Interviewer: The target is the light-independent protochlorophyllide reductase subunit B-like C-terminal domain-containing protein from unclassified Candidatus Omnitrophota.

Target sequence: MDWEKSVEEKFKRLLEKVPVFLRGMAEEKVSRKAESLAGKEGRPQVTEKDMVDAFFAETPFGFHGPMKNDMKDLGIDYTKYGHVR

Starting binder: SARRMFNIIYESFRKLFQSIKEKKLLPEKIFKELIKRLEKFRKKGRKIVKKEGDKEGKRKVKKELAKLVSFARKVFEKYGMPSLVEFLDFALDS

In silico complex, binder last:
């Protein structure tokens, strides 16, 4: 499934912030979830909302704080998609 | 595929255990037991993905993973590593 180019770049940047030992599993789980979210709505591309929702869905709760900080550092406003500060 | 799932999981644990070693986070005896359990998972997982079809291979790999996770969880809980316990849950949710 295609990703919006800017969204794919942000996804790669976020993965770079993930500890190396987690990176392979995180990439697999989050990309699958994001593509599933787009597919459920019949959309041909993964959007920033899909990617953000996928990270929140697949990331263990204890890692949500660092994940939110990484998103803020990259200019990703997850609150506009309904996620709590 | 079962082989891909096994390789991703094994490499994650190998890299984690290497970091634990480098940072000296566990007593040497305990770390050696972790490595022994990881090697057991590696050997059994390689055998499973050579022998089984993807569906049965994934099931058997997850079953062997649960054994490694059961031991590793006890270690990480005993030595106060709650973020690593969360990693174990993340790995099982494959």
């Amino acid at each position: 499934m295609d990703w919006e180019k800017s969204v794919e770049e942000k996804f790669k940047r976020l993965l770079e912030k993930v500890p190396v030992f987690l990176r392979g599993m995180a990439e697999e789980k989050v990309s699958r979830k994001a593509e599933s979210l787009a597919g459920k709505e019949g959309r041909p591309q993964v959007t920033e909302k899909d990617m953000v929702d996928a990270f929140f869905a697949e990331t263990p709760f204890g890692f949500h704080g660092p994940m939110k900080n990484d998103m803020k550092d990259l200019g990703i406003d997850y609150t506009k998609y309904g996620h709590v500060r | 595929s079962a082989r891909r799932m096994f390789n991703i999981i094994y490499e994650s644990f190998r890299k984690l255990f290497q970091s634990i070693k480098e940072k000296k986070l566990l007593p040497e005896k305990i770390f050696k037991e972790l490595i022994k359990r990881l090697e057991k998972f590696r050997k059994k997982g390689r055998k499973i993905v050579k022998k089984e079809g993807d569906k049965e291979g994934k099931r058997k790999v997850k079953k062997e993973l649960a054994k490694l996770v059961s031991f590793a969880r006890k270690v990480f809980e005993k030595y106060g590593m709650p973020s690593l316990v969360e990693f174990l849950d993340f790995a099982l949710d494959s």

Designer: All structures and binding outcomes here are computed, not measured.

Interviewer: Would Leu16→Trp hurt how this binder sticks to the target?

Designer: Yes, it's predicted to hurt badly. The binder's Leu16 rests against target Phe21, and with tryptophan no reliable bound arrangement emerges. The double ring may be too bulky there, so leucine stays.

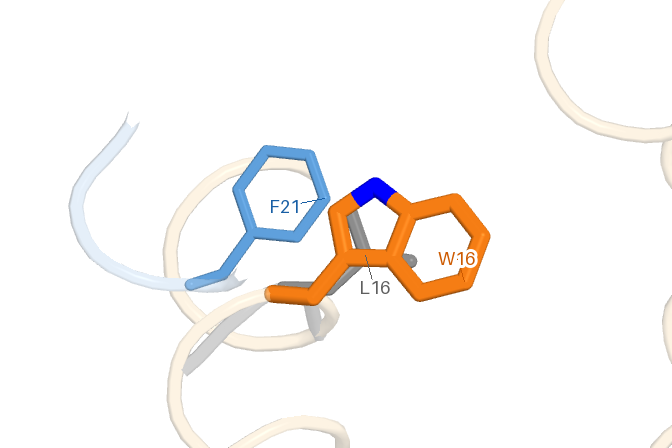
Leu16→Trp overlaid on the starting pose near target Phe21, with the old side chain gray, the new one orange and the target blue. In every panel, a dashed line is a polar contact in that particular model; a bond that most other predictions lack is treated as absent in the text.

Interviewer: Does the Phe87→Met/Phe90→Lys variant gain or lose affinity compared with the parent, the best design so far?

Designer: It loses a great deal of predicted affinity. In the parent, Phe87 touches target Phe21, Leu22 and Met25, while Phe90 lies against target Leu22, Met25, Ala26, Lys29 and Pro60. The variant has no convincing placement. Burying lysine's charge in this largely nonpolar patch is a plausible cause, but the two replacements can't be separated.

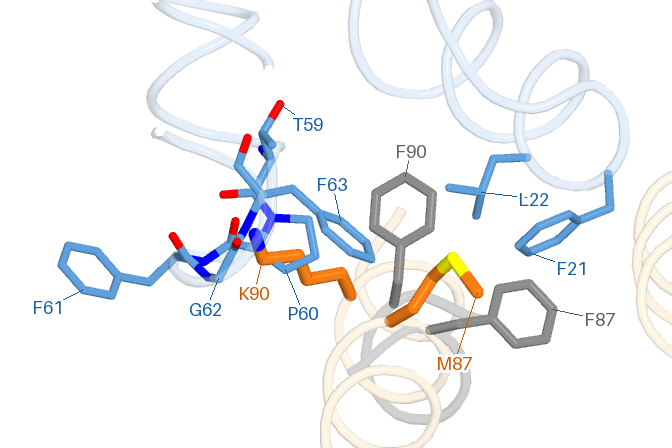
Phe87→Met/Phe90→Lys overlaid on the parent's pose near target Phe21, Leu22, Pro60 and Phe63.

Interviewer: Ser83→Leu would impair recognition of the target. True?

Designer: Not true; recognition is predicted to improve. Serine meets only target Phe63, whereas leucine also reaches Gly62, probably covering more nonpolar surface. This variant becomes the parent.

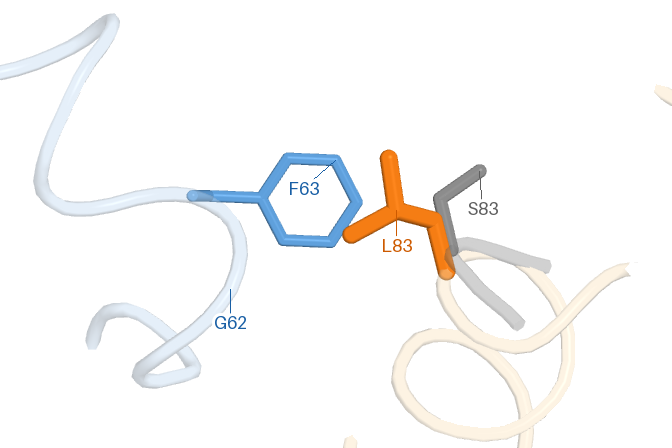
Ser83→Leu beside target Gly62 and Phe63.

Interviewer: If the parent acquires Asp93→Trp, which direction would binding move?

Designer: Downward, by the prediction. Asp93, in the binder's tail, makes a backbone hydrogen bond to target Lys29 but sits near the like-charged target Glu58. Tryptophan removes that charge, yet loses the bond and only grazes Lys29, apparently a poor trade.

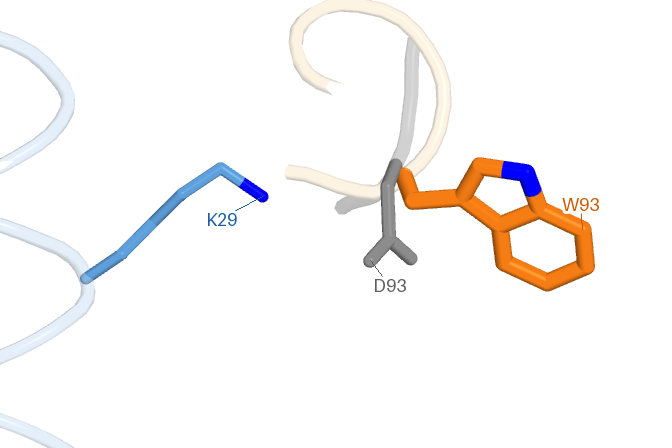
Asp93→Trp beside target Lys29.

Interviewer: After Ser12→Trp, how well does this binder bind?

Designer: Far less well than before, as modelled. Ser12, on the binder's first helix, hydrogen-bonds to the backbone of target Phe21. The variant can't be placed with confidence, suggesting that so close an approach leaves no room for tryptophan.

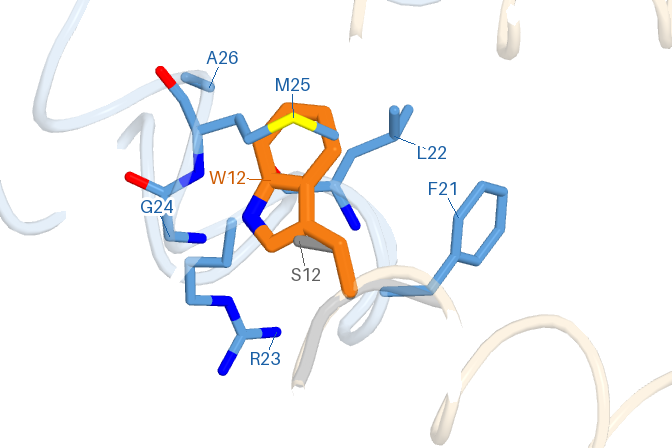
Ser12→Trp overlaid on the parent's pose near target Phe21 through Ala26.

Interviewer: How does Phe90→Glu/Ala91→Met fare against the target?

Designer: It's predicted to fare much worse. The parent's Phe90 contacts target Leu22, Met25, Lys29 and Pro60, and its Ala91 sits against Met25. The variant yields no dependable complex. Swapping a ring for a charge could be responsible, as could crowding from the longer methionine.

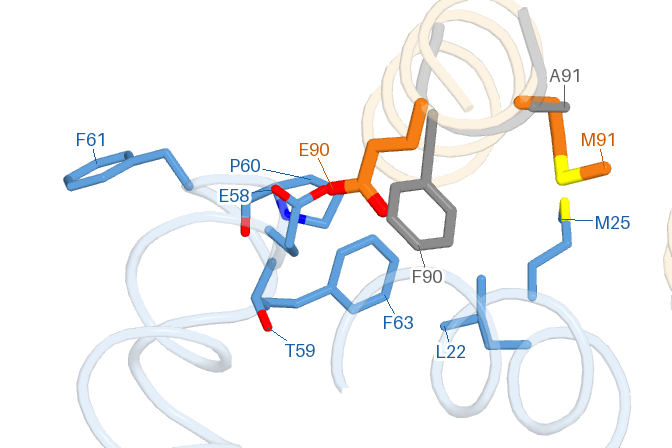
Phe90→Glu/Ala91→Met overlaid on the parent's pose near target Leu22, Met25, Glu58 and Pro60.

Interviewer: Would Phe87→Lys hurt the binder's hold?

Designer: Yes, it's expected to hurt severely. Phe87 nestles among target Phe21, Leu22 and Met25, and with lysine the binder's position becomes uncertain. Those greasy neighbours presumably can't compensate a charge for leaving water.

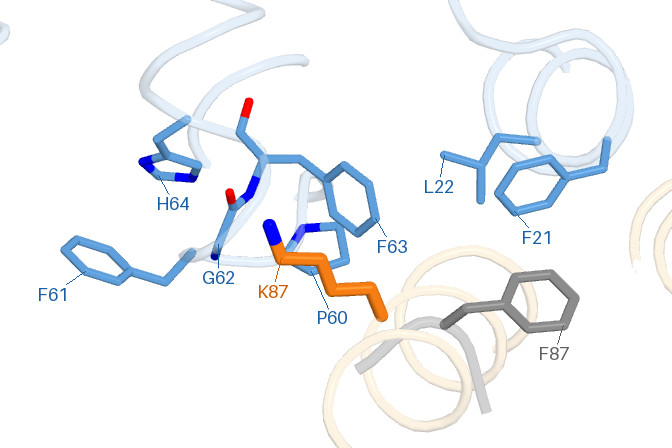
Phe87→Lys overlaid on the parent's pose near target Phe21, Leu22 and Phe63.

Interviewer: Does the Lys15→Leu/Asp93→Ser variant gain or lose affinity?

Designer: It gains predicted affinity. Leu15 touches target Val20 and Phe21 as lysine did, but may suit their nonpolar character better. Ser93 keeps the backbone hydrogen bond to target Lys29, adds another hydrogen bond to it, and removes the negative charge near target Glu58. Either replacement could account for the gain, and both are carried forward.

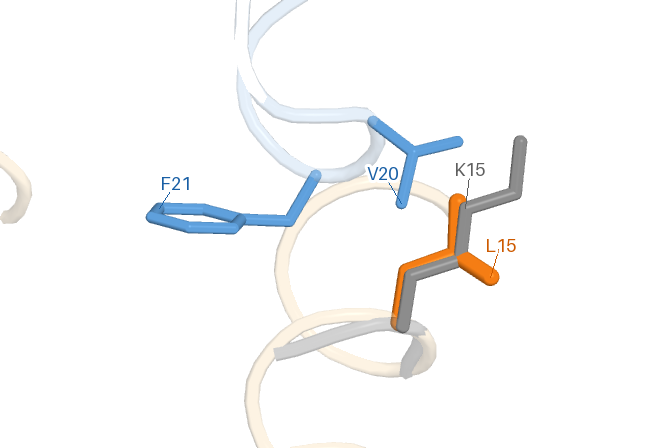
Lys15→Leu beside target Val20 and Phe21.

Interviewer: Ser94→Trp would impair recognition. True?

Designer: Not true; predicted recognition stays about steady. The binder's terminal serine only brushes target Met25 and Lys29, while tryptophan lies against both and Glu28. The contacts don't explain why that brings no benefit. The parent keeps serine.

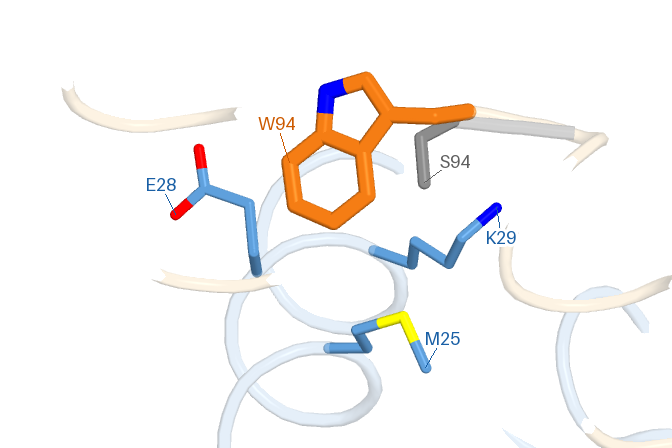
Ser94→Trp beside target Met25, Glu28 and Lys29.

Interviewer: Suppose the parent acquires Ser12→Met. Which way would binding move?

Designer: Sharply downward, the prediction says. Ser12 bonds to the backbone of target Phe21 and touches Met25, whereas methionine leaves no trustworthy bound structure. Even a flexible side chain seems too large here.

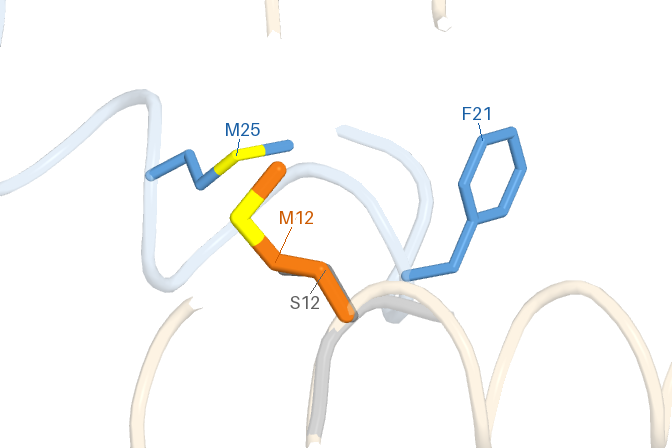
Ser12→Met beside target Phe21 and Met25.

Interviewer: After Ile8→Arg/Ser94→Leu, how well does it bind?

Designer: It's expected to bind far less well. Ile8 lies against target Gly24, Met25 and Glu28. Arginine keeps only Gly24 of these, hydrogen-bonding to its backbone, and adds a salt bridge to target Glu27. Leu94 settles against target Met25, Glu28 and Lys29 and makes a backbone hydrogen bond to target Arg32, while the binder's Phe90 loses its backbone bond to Lys29. The losses may outweigh the new contacts, though neither replacement can be blamed alone.

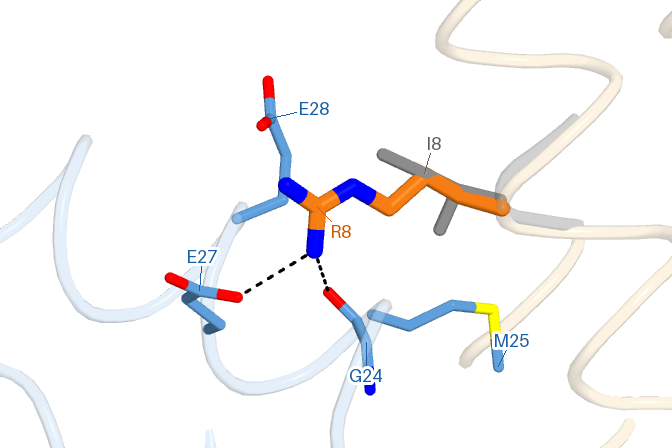
Ile8→Arg beside target Gly24, Met25, Glu27 and Glu28.

Interviewer: Briefly, how does Ser12→Asn/Leu83→Met fare compared with the parent?

Designer: Much worse, as computed. The parent's Ser12 meets target Phe21 and Met25, and its Leu83 covers target Gly62 and Phe63. The variant finds no clear way to sit. That fits limited room at binder position 12, but Met83 may contribute too.

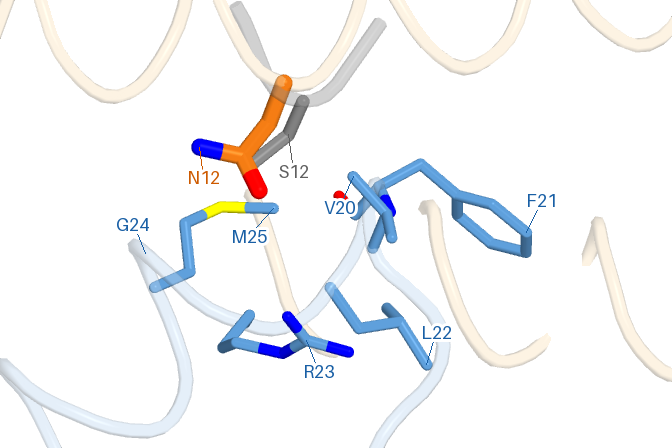
Ser12→Asn beside target Val20 through Met25.

Interviewer: Would Leu83→Tyr hurt how the binder sticks?

Designer: Yes, it's predicted to hurt a lot. Tyrosine keeps target Phe63 but gives up Gly62. The binder's Glu86 also loses its contact with target Pro60 and its hydrogen bond to the backbone of target Phe61, so the rigid ring may disturb the neighbouring fit.

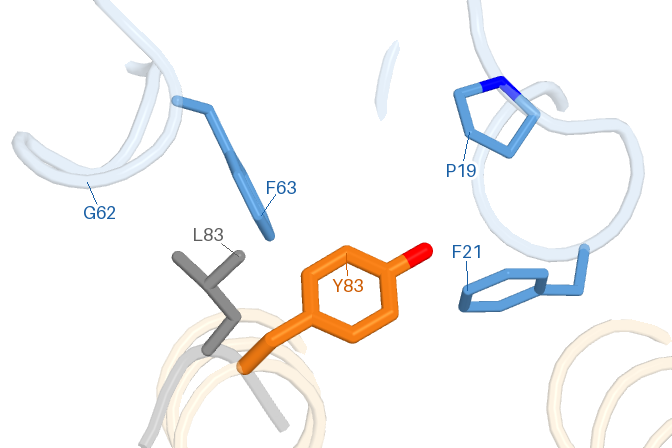
Leu83→Tyr with target Pro19, Phe21, Gly62 and Phe63.

Interviewer: Does Phe87→Val gain or lose affinity relative to the parent?

Designer: It gains modelled affinity and becomes the new parent. Valine keeps target Leu22, lets go of Phe21 and Met25, and picks up Phe63. Elsewhere, the binder's Ser12 loses its hydrogen bond to Phe21, and its Lys62 comes near the like-charged target Lys29. These contacts don't readily explain the gain; perhaps a smaller nonpolar side chain lets the helix seat better.

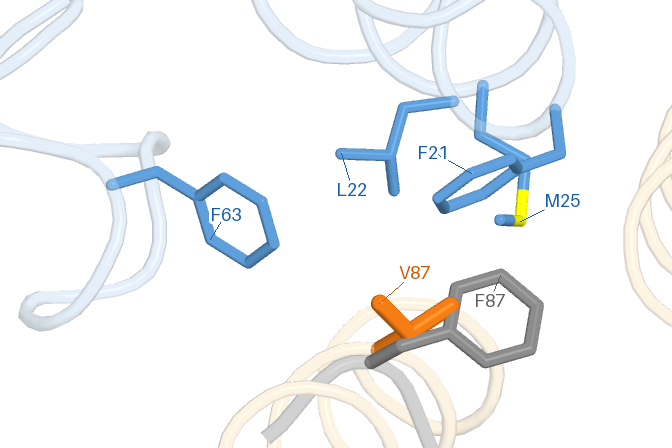
Phe87→Val with target Phe21, Leu22, Met25 and Phe63.

Interviewer: Leu83→Phe would impair recognition. True?

Designer: True, predicted recognition is greatly impaired. Like tyrosine, phenylalanine keeps target Phe63, drops Gly62, and costs binder Glu86 its links to target Pro60 and Phe61. Glu86 now touches Phe63 and the binder's Ser12 regains its hydrogen bond, but that isn't enough. The shared problem appears to be the aromatic ring.

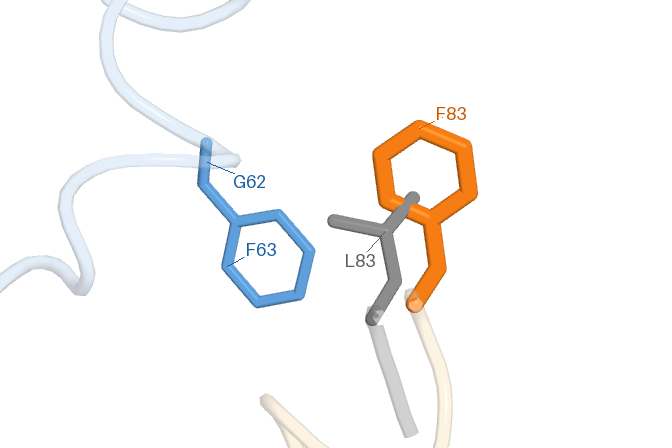
Leu83→Phe beside target Gly62 and Phe63.

Interviewer: If the parent takes on Leu16→Met, where would binding move?

Designer: Probably nowhere; it's predicted to stay flat. Methionine, similar in size and also nonpolar, leans on target Phe21 as leucine does. The hydrogen bond from binder Ser12 returns without evident benefit, and the parent keeps Leu16.

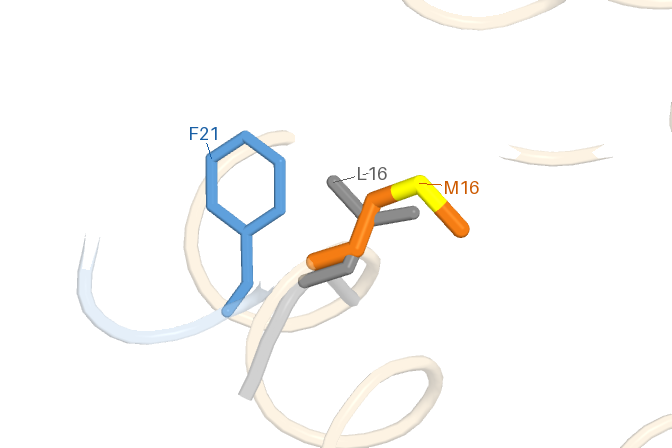
Leu16→Met beside target Phe21.

Interviewer: After Ser12→Val, how well does the binder bind?

Designer: Far less well, according to the prediction. In this parent Ser12 simply touches target Met25, and valine leaves the complex unresolved. With no bond to target Phe21 to lose, extra bulk is the likelier cause, consistent with every replacement at this position.

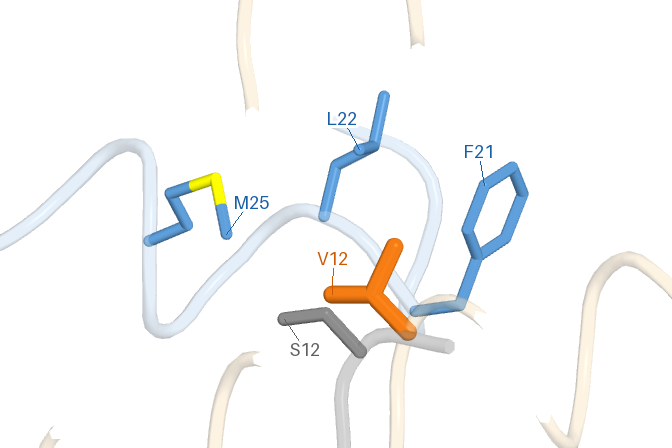
Ser12→Val beside target Phe21, Leu22 and Met25.

Interviewer: Which variant ranks best overall?

Designer: The one carrying Lys15→Leu/Ser83→Leu/Phe87→Val/Asp93→Ser. It's predicted to bind far better than the starting design, with a confidently modelled interface.

Its sequence: SARRMFNIIYESFRLLFQSIKEKKLLPEKIFKELIKRLEKFRKKGRKIVKKEGDKEGKRKVKKELAKLVSFARKVFEKYGMPLLVEVLDFALSS

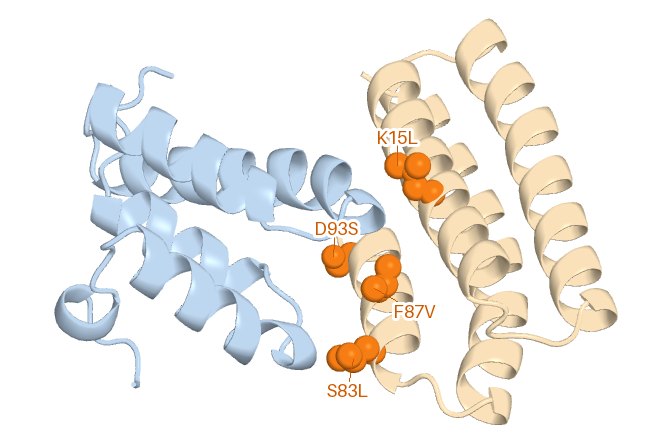
The whole final complex, with the target pale blue, the binder pale orange and side chains that differ from the start as orange spheres.

Interviewer: What does this target want from a binder?

Designer: The predictions favor well-fitted nonpolar side chains on the binder's first and fourth helices. On the first, Ile8 covers target Gly24 and Met25, while Leu15 and Leu16 meet target Phe21, with methionine equally acceptable at 16. Position 12 does best as a small serine. On the fourth, Leu83 covers target Gly62 and Phe63, Val87 bridges target Leu22 and Phe63, and Phe90 spreads across target Leu22, Met25, Ala26, Lys29 and Pro60. Ile8, Leu15 and Phe90 are only varied in pairs, so their individual importance is less certain.

Polar contacts border that patch. Binder Arg4 pairs with target Glu28, binder Glu86 bonds to the target backbone at Phe61 and Gly62, and binder Ser93 bonds to target Lys29.

The predictions disfavor larger side chains at binder position 12, aromatic rings at 83, tryptophan at 16 or 93, and lysine at 87. Charges at 8 and 90 are probably best avoided as well.